Biochemist: Our target is a DUF47 family protein from Ignisphaera aggregans, and the binder is an antibody Fv.

Target sequence: MNRTNIVQMLEDTVYKHSRYVERCKIALKRVSQGKKLDKLNEGLSNLAKLSKRLEEILRFISDSLSSKNLSIEEIESIATITFYIYEVSVEEERVIWLKYAKEFSNEQQIEDVNAHLMRLEHLKNVAKEVLDNVEKCSTFLFR

Starting Fv: VH: EVQLVESGGGLVQPGGSLRLSCAASGFTFRLDAMHWVRQAPGKGLEWVASIFLNIGSTYYADSVKGRFTISADTSKNTAYLQMNSLRAEDTAVYYCARSKLILYFDYWGQGTLVTVSS VL: DIQMTQSPSSLSASVGDRVTITCRASQSIYFFLAWYQQKPGKAPKLLIYSASSLQSGVPSRFSGSRSGTDFTLTISSLQPEDFATYYCQQNRYRSYTFGQGTKVEIK

Structure prediction before any mutation:
């Protein structure tokens, strides 16, 4: 395992996710003004794919933390990026799905939104687990 | 070299408006955030507002919600603070600061003085 | 709402003294705490991030530590240039609360 690669992969994925958060905000505004739906659906698909990938990377990181193969610098970077996911990325995507549900109220779309909200709770829980594991290694981090 | 330069401070009457700018150089905005922190004469530091660049999400202290607006133009590497309905208690030196991600403020500008007085 | 209680509010010390400043968070902030130094007429300067990590260019006589929600900034041997006001700041929550400051004065 390349430890530098995992930190870079996590940061790059968070950045891409943030780009789709912005794109979906714009697309939702255009849909509410009567513009085409296709850019919104494409944006939402990519946003969900990226947040699923964030969860996968964080689960791998959680396992890697227990092995102590990571440097103090890498662990600090992981904690910082994971905190951003926990506080910003999850909430921003949740707001997008909730706004999408307000624009479209058919039962299938509402069920799809609920599935995505549950998936986001899983992502938030994994991020919290990573943060808690880093906190338990506090003496390690402070040296 | 990272540099932050504030501008736009000055004297303004209560109820007035003022727009502060913070020009940044020496880094490329990616997952950075920009912040405004103020310090009233002889007092401590008070966080005012933050903008999480790239996403555009904004956060405000309760004392300024509804009156101040933070914004950014990433193509110009510049953050702004629009201050409306100014009050005497808004008198302070206003610092801009940068954080990589949303945690600690590793770079600060020199500050710009805002005085709200009749 | 999170409160950062910093103590003491001021202290007097001589060059060479060991100085300890404490900051208590009203709830868990993990290690997301920073220490800043501010000299009169100047902007704050980051000293310590992530509770104990020393910022580049900061002398090794500065150190930070954590025990639960209690955080400590220590200057092992005070120098003339260290007379300043010190602030802690939590960055766990998006409100970015500062402590009220500790003024370190020459005795």
């Amino acid at each position: 395992m390349n430890r530098t690669n995992i930190v870079q992969m996590l940061e790059d994925t968070v950045y891409k996710h943030s780009r789709y958060v912005e794109r979906c905000k714009i697309a939702l505004k255009r849909v509410s003004q009567g513009k085409k739906l296709d850019k919104l659906n494409e944006g939402l698909s990519n946003l969900a794919k990226l947040s699923k990938r964030l969860e996968e990377i964080l689960r791998f990181i959680s396992d890697s933390l227990s092995s102590k193969n990571l440097s103090i610098e890498e662990i600090e970077s992981i904690a910082t990026i994971t905190f951003y996911i926990y506080e910003v990325s999850v909430e921003e995507e949740r707001v997008i799905w909730l706004k999408y549900a307000k624009e479209f109220s058919n039962e299938q779309q509402i069920e799809d939104v609920n599935a995505h909200l549950m998936r986001l709770e899983h992502l938030k829980n994994v991020a919290k687990e990573v943060l808690d594991n880093v906190e338990k290694c506090s003496t390690f981090l402070f040296r | 070299e990272v540099q932050l330069v504030e501008s736009g401070g000055g004297l303004v009457q209560p109820g007035g408006s003022l727009r502060l700018s913070c020009a940044a150089s020496g880094f490329t905005f990616r997952l950075d955030a920009m912040h405004w922190v103020r310090q009233a004469p002889g007092k401590g530091l008070e966080w005012v507002a933050s903008i999480f660049l790239n996403i555009g999400s904004t956060y405000y202290a309760d004392s300024v919600k509804g009156r101040f607006t933070i914004s950014a133009d990433t193509s110009k590497n510049t953050a702004y603070l629009q201050m409306n309905s100014l009050r005497a208690e808004d008198t302070a030196v206003y610092y801009c600061a940068r954080s990589k991600l949303i945690l600690y403020f590793d770079y600060w500008g020199q500050g710009t003085l805002v005085t709200v007085s009749s | 709402d999170i409160q950062m209680t910093q103590s003491p509010s001021s202290l007097s010390a001589s060059v060479g003294d060991r100085v300890t400043i404490t900051c208590r968070a009203s709830q868990s902030i993990y290690f997301f705490l920073a220490w800043y130094q501010q000299k009169p007429g100047k902007a704050p300067k980051l000293l310590i991030y992530s509770a104990s990590s020393l910022q580049s260019g900061v002398p090794s006589r500065f150190s930070g530590s954590r025990s639960g929600t209690d955080f400590t900034l220590t200057i092992s041997s005070l120098q003339p240039e260290d007379f300043a006001t010190y602030y802690c700041q939590q960055n766990r929550y998006r409100s970015y609360t500062f402590g009220q400051g500790t003024k370190v004065e020459i005795k």

What is the site like?

Structural biologist: It is a helical surface where Val14, Tyr15, Phe83, Tyr84 and Val88 offer hydrophobic packing among the acidic Asp12, Glu76, Glu87, Glu92, Asp132 and Glu135. Antibody residues carry HC or LC, for heavy or light chain, and are numbered sequentially; unprefixed residues are the target's. All structures and binding changes here are computed predictions, not observations.

Biochemist: Where does the variant with HC Ile55 to Pro, HC Ile102 to Phe, LC Phe32 to Leu and LC Arg92 to Ser land relative to the start?

Structural biologist: Far below it in the predictions, with no reliable bound structure. Originally HC Ile55 rests against Ser18, Tyr84 and Glu92, while the other three all meet Phe83. Disturbing so much packing may be the cause, but no single mutation can be blamed. The start remains the parent sequence until something improves on it.

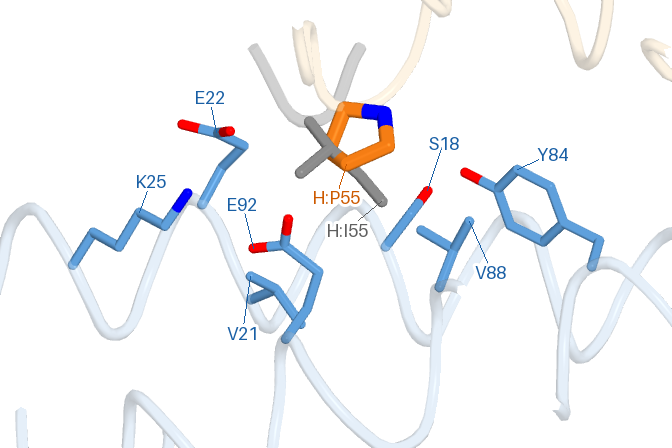
HC Ile55 to Pro near Ser18, Tyr84 and Glu92, with the old side chain gray, the new one orange and target residues blue. Here and below, any dashes link polar atoms that lie close in one sampled model; only those that persist from model to model count as bonds in the text.

Biochemist: Good or bad for predicted binding: HC Phe52 to Leu, HC Asn54 to Phe, HC Ile102 to Trp and LC Ser50 to Met?

Structural biologist: Bad, as modelled. HC Leu52 keeps the Val88 contact, and HC Trp102 trades Tyr84 for Glu87 and Val88. The hydrogen bonds from HC Asn54 to Ser18 and LC Ser50 to Glu76 disappear, as does LC Arg94's salt bridge to Glu87. Those polar losses may explain it, although LC Tyr49 gains a hydrogen bond to Glu76.

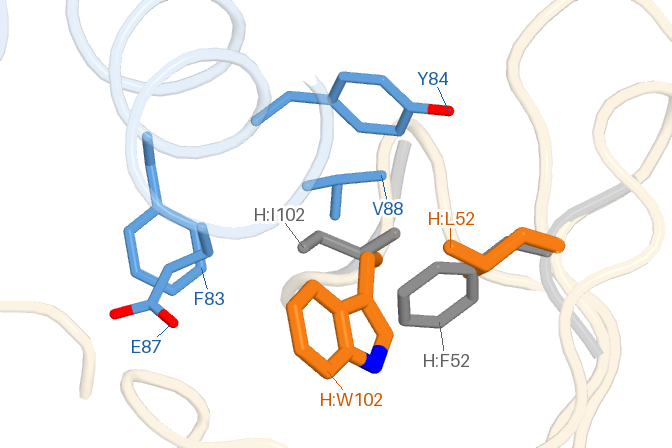
HC Ile102 to Trp and HC Phe52 to Leu beside Phe83, Tyr84, Glu87 and Val88.

Biochemist: Compare LC Ala51 to Trp plus LC Arg92 to Ile with the parent sequence: which is predicted to bind more tightly?

Structural biologist: Neither; they are modelled as about equivalent, so the parent sequence stays. LC position 51 has no lasting target contact either way. LC Ile92 keeps the Phe83 packing but gives up a salt bridge to Glu87, suggesting that bridge is dispensable.

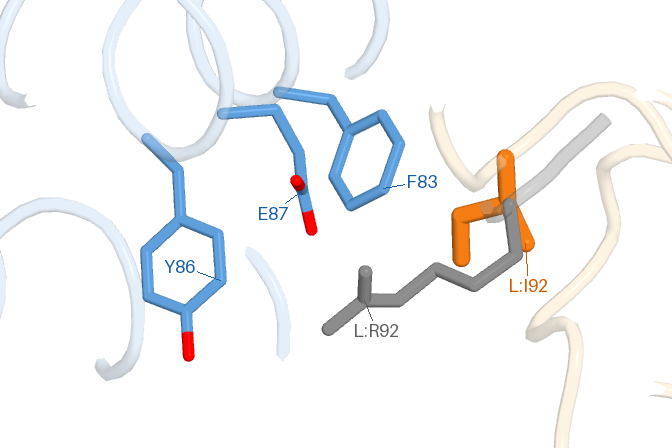
LC Arg92 to Ile beside Phe83, Tyr86 and Glu87.

Biochemist: Where does HC Leu31 to Phe land on its own?

Structural biologist: Far below the parent sequence, by prediction. Leucine nestles among Val14, Tyr15 and Tyr84. Phenylalanine keeps the first two but meets Glu11 instead of Tyr84, so the flat ring probably fits this recess less well than a branched side chain.

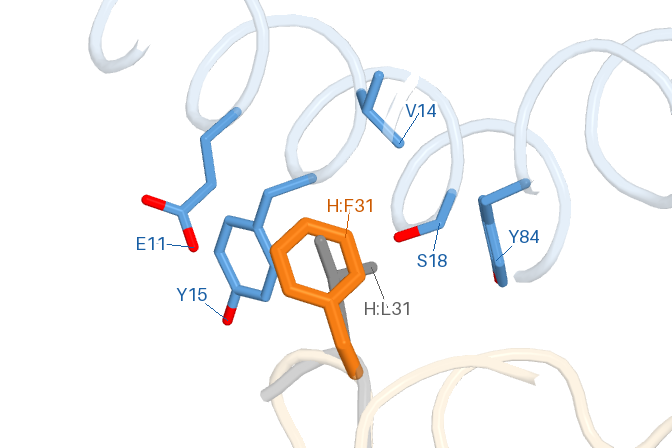
HC Leu31 to Phe among Glu11, Val14, Tyr15 and Tyr84.

Biochemist: Good or bad: HC Asn54 to Val, HC Ile55 to Phe, LC Asn91 to Leu and LC Arg94 to Tyr?

Structural biologist: Predicted to be very bad, and the Fv cannot be placed with confidence. Valine cannot reproduce asparagine's side-chain hydrogen bonding near Ser18, nor tyrosine the salt bridge to Glu87. HC Phe55 also adds bulk near Tyr84, whereas LC Asn91 only grazes Phe83 to begin with. Their separate effects are unknown.

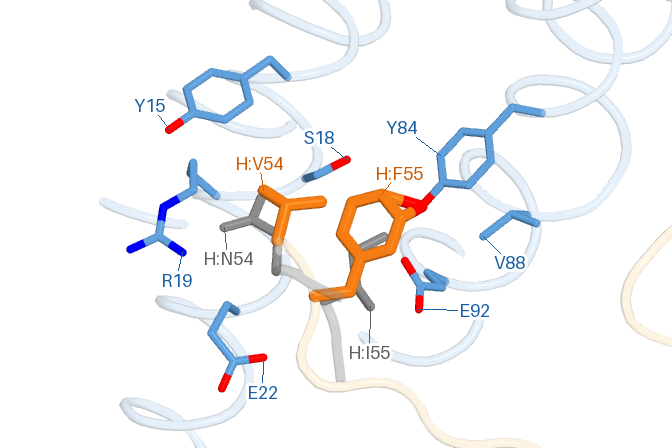
HC Ile55 to Phe and HC Asn54 to Val near Tyr15, Ser18, Tyr84 and Glu92.

Biochemist: Which is expected to bind more tightly, the HC Ile102 to Ser variant or the parent sequence?

Structural biologist: The parent sequence, as computed. Isoleucine lies against both Phe83 and Tyr84, while serine just brushes Phe83. A small polar side chain probably leaves those rings poorly covered.

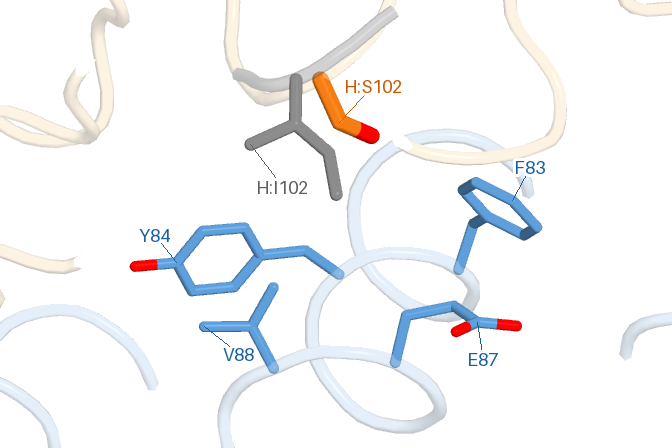
HC Ile102 to Ser beside Phe83 and Tyr84.

Biochemist: Where does HC Leu31 to Asn with LC Ala51 to Tyr land?

Structural biologist: Far below the parent sequence as computed, without a dependable pose. Asparagine is roughly leucine's size but brings a polar amide to the Val14, Tyr15 and Tyr84 recess. That is the likelier problem, since LC Ala51 makes no stable contact, but the pair doesn't isolate it.

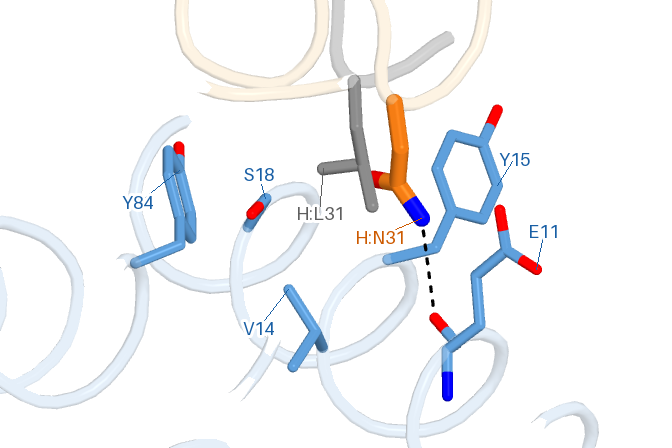
HC Leu31 to Asn among Val14, Tyr15 and Tyr84.

Biochemist: Is HC Ile102 to Arg with LC Ser53 to Ala good or bad for computed binding?

Structural biologist: Very bad, the model predicts, and no convincing complex emerges. Arginine would put a charge where isoleucine covers Phe83 and Tyr84, a plausible penalty. The alanine also removes a hydroxyl at the fringe of Glu76.

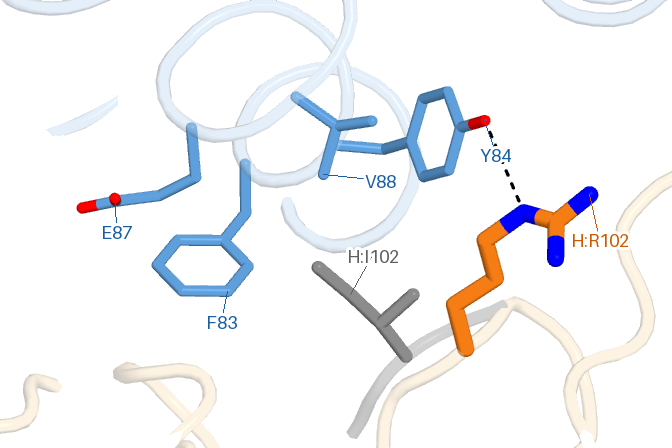
HC Ile102 to Arg beside Phe83, Tyr84 and Glu87.

Biochemist: Take HC Arg30 to Tyr, HC Leu31 to Phe, HC Ser57 to Thr and HC Lys100 to Glu. Is this variant or the parent sequence expected to bind more tightly?

Structural biologist: The parent sequence, by a wide predicted margin; the variant's placement is uncertain. It repeats the unfavorable phenylalanine and removes the charge that HC Arg30 pairs with Asp12. It also alters HC Ser57, which hydrogen-bonds to Glu92, and HC Lys100, which has no regular target partner.

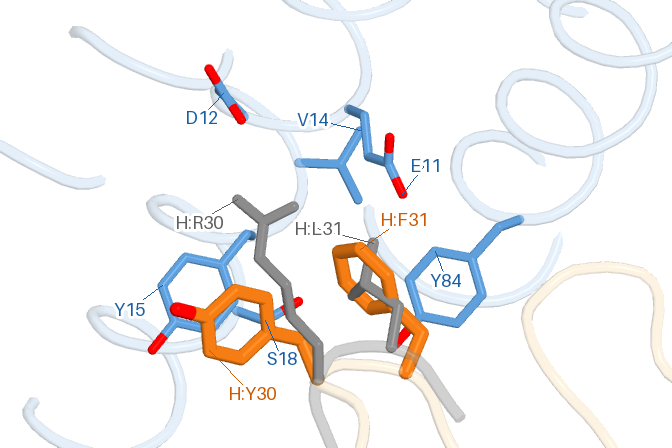
HC Leu31 to Phe and HC Arg30 to Tyr near Asp12, Val14, Tyr15 and Tyr84.

Biochemist: Where do HC Arg30 to Asp, LC Phe32 to Met, LC Ala51 to Phe and LC Ser52 to Leu land together?

Structural biologist: Far below the parent sequence in predicted binding, with no trustworthy structure. Aspartate could repel Asp12, and methionine replaces a ring lying against Phe83. The other two positions have little target contact beforehand, though their added bulk might matter.

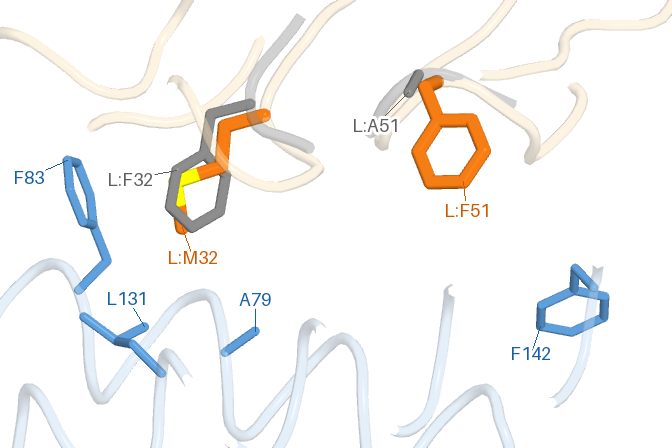
LC Phe32 to Met and LC Ala51 to Phe with Ala79, Phe83, Leu131 and Phe142.

Biochemist: Good or bad: HC Arg30 to Glu with HC Asn54 to Arg?

Structural biologist: Very bad in the model, which again settles on no clear pose. Glutamate would face the acidic Asp12, while a long arginine replaces the compact amide that touches Tyr15 and hydrogen-bonds to Ser18. Either could be responsible.

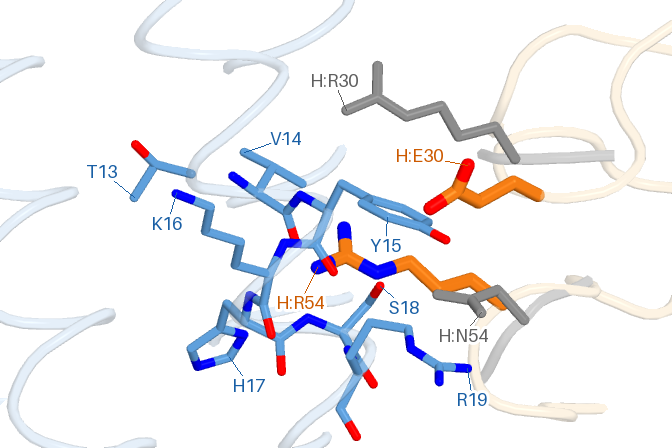
HC Asn54 to Arg and HC Arg30 to Glu, overlaid on the parent sequence's pose, near Tyr15, Ser18 and Arg19.

Biochemist: Compare LC Ser53 to His with the parent sequence: which is expected to hold the target more tightly?

Structural biologist: The parent sequence, according to the prediction. Serine skims Glu76, and histidine adds only glancing contacts with Ile72 and Phe142. Some packing shifts elsewhere, but the contacts don't clearly explain the decline.

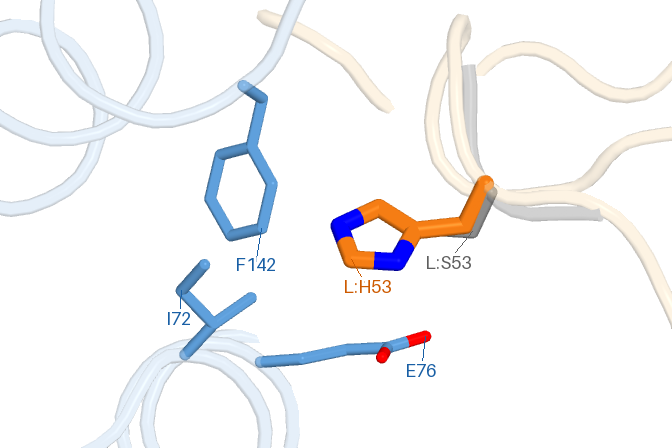
LC Ser53 to His near Ile72, Glu76 and Phe142.

Biochemist: Where does HC Ser57 to Gly with LC Ser95 to Pro land?

Structural biologist: Above the parent sequence as modelled, so both mutations carry forward. Glycine loses serine's hydrogen bond to Glu92, but HC Tyr59 supplies one, while HC Phe52 gains packing with Tyr84 and HC Ile55 with Val88. LC position 95 has no persistent target contact before or after. Glycine may let one loop settle and proline may stiffen another, but the credit cannot be divided.

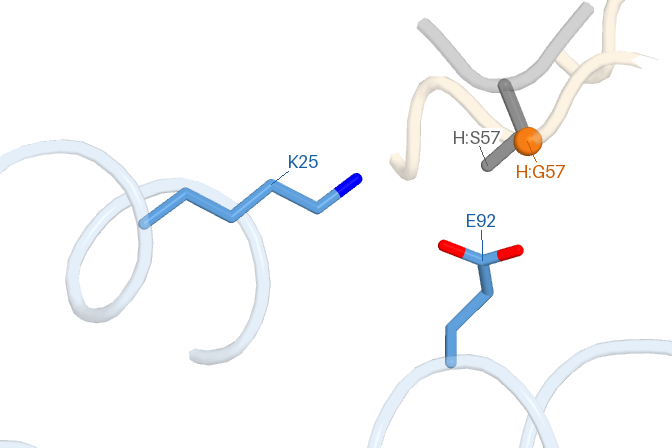
HC Ser57 to Gly near Lys25 and Glu92.

Biochemist: Is adding HC Phe52 to Ile good or bad for modelled binding?

Structural biologist: Good, by prediction, and it joins the parent sequence. Isoleucine keeps both Tyr84 and Val88, and HC Leu103 recovers a Phe83 contact lost in the previous step. The new HC Tyr59 hydrogen bond and the HC Ile55 contact with Val88 drop out. The smaller side chain may help neighboring loops seat.

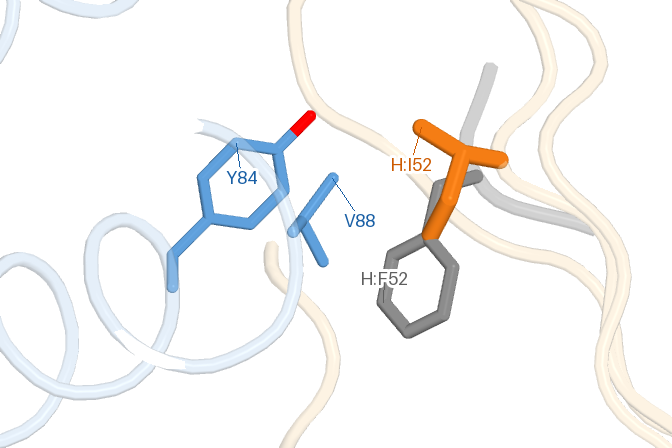
HC Phe52 to Ile against Tyr84 and Val88.

Biochemist: Which is computed to bind more tightly, that parent sequence or its variant with HC Ile55 to Thr, LC Tyr49 to Phe, LC Asn91 to Gln and LC Tyr96 to Phe?

Structural biologist: The variant is predicted to, and all four are kept. HC Thr55 preserves packing with Ser18, Val21 and Glu92 and a backbone hydrogen bond to Lys25, and adds a hydrogen bond to Glu92. LC positions 49 and 91 still only graze Glu76 and Phe83, respectively, and LC position 96 loses its faint contacts. LC Arg92 now sits near the like-charged Lys128. The threonine hydroxyl is a plausible contributor, though not isolated.

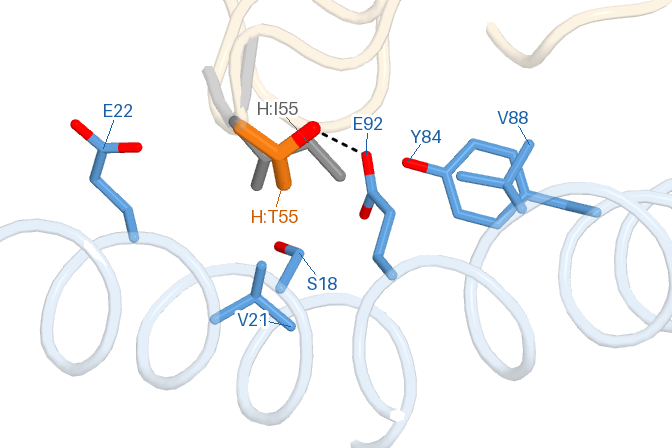
HC Ile55 to Thr near Ser18, Val21 and Glu92.

Biochemist: Where does HC Tyr104 to Ile with LC Tyr30 to Arg land?

Structural biologist: Below the updated parent sequence, as computed. HC position 104 scarcely reaches Thr80 either way. LC Tyr30 lies across Leu131, Asp132 and Glu135 and hydrogen-bonds to Asp132. Arginine forms a salt bridge with Asp132 but loses Leu131 and approaches Lys128, which may outweigh that gain.

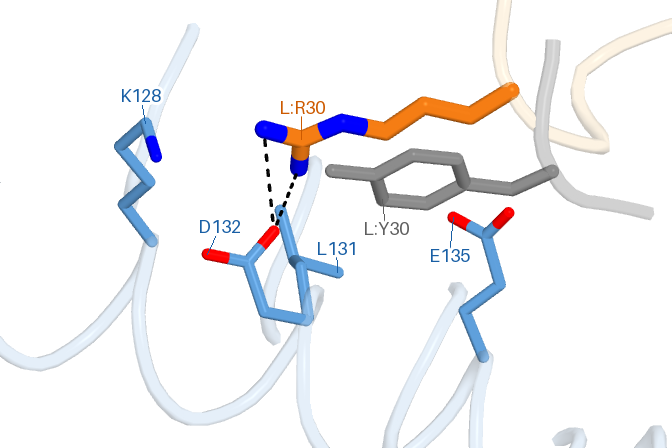
LC Tyr30 to Arg among Lys128, Leu131, Asp132 and Glu135.

Biochemist: Which design is best overall?

Structural biologist: The one carrying HC Ile52, HC Thr55, HC Gly57, LC Phe49, LC Gln91, LC Pro95 and LC Phe96. Its predicted binding is far better than the start's, with a confidently modelled interface.

Final Fv: VH: EVQLVESGGGLVQPGGSLRLSCAASGFTFRLDAMHWVRQAPGKGLEWVASIILNTGGTYYADSVKGRFTISADTSKNTAYLQMNSLRAEDTAVYYCARSKLILYFDYWGQGTLVTVSS VL: DIQMTQSPSSLSASVGDRVTITCRASQSIYFFLAWYQQKPGKAPKLLIFSASSLQSGVPSRFSGSRSGTDFTLTISSLQPEDFATYYCQQQRYRPFTFGQGTKVEIK

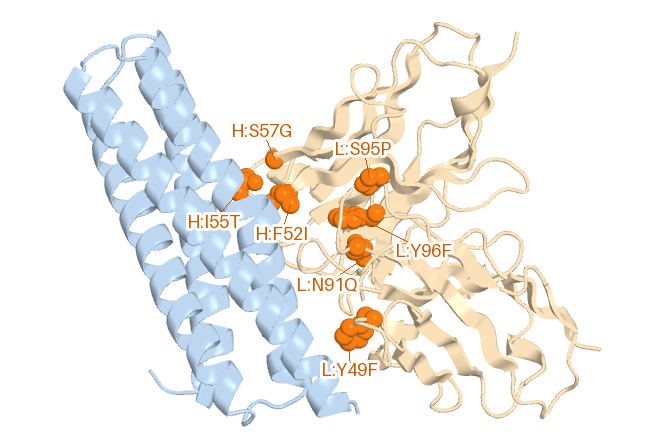
The whole final complex, with the target pale blue, the binder pale orange and side chains that differ from the start as orange spheres.

Biochemist: So what does this target want from a binder?

Structural biologist: The predictions favor branched hydrophobic side chains at the center: HC Leu31 among Val14, Tyr15 and Tyr84, HC Ile52 on Tyr84 and Val88, and HC Ile102 on Phe83. Single mutations support each choice. HC Leu101, HC Leu103 and LC Phe31 extend the packing, though they are never varied, and LC Phe32 adds a ring against Phe83.

Around that center, they favor compact hydrogen-bonding residues, HC Asn54 for Ser18 and HC Thr55 for Glu92, along with LC Tyr30 at Asp132. HC Arg30 pairs with Glu11 and Asp12, LC Arg94 with Glu87, and LC Arg66 with Glu135. These preferences are less certain, resting on combined mutations or contacts alone.

The predictions argue against aromatic or polar replacements at HC positions 31 and 102, acids at HC position 30, and trading packing for a salt bridge beside Lys128.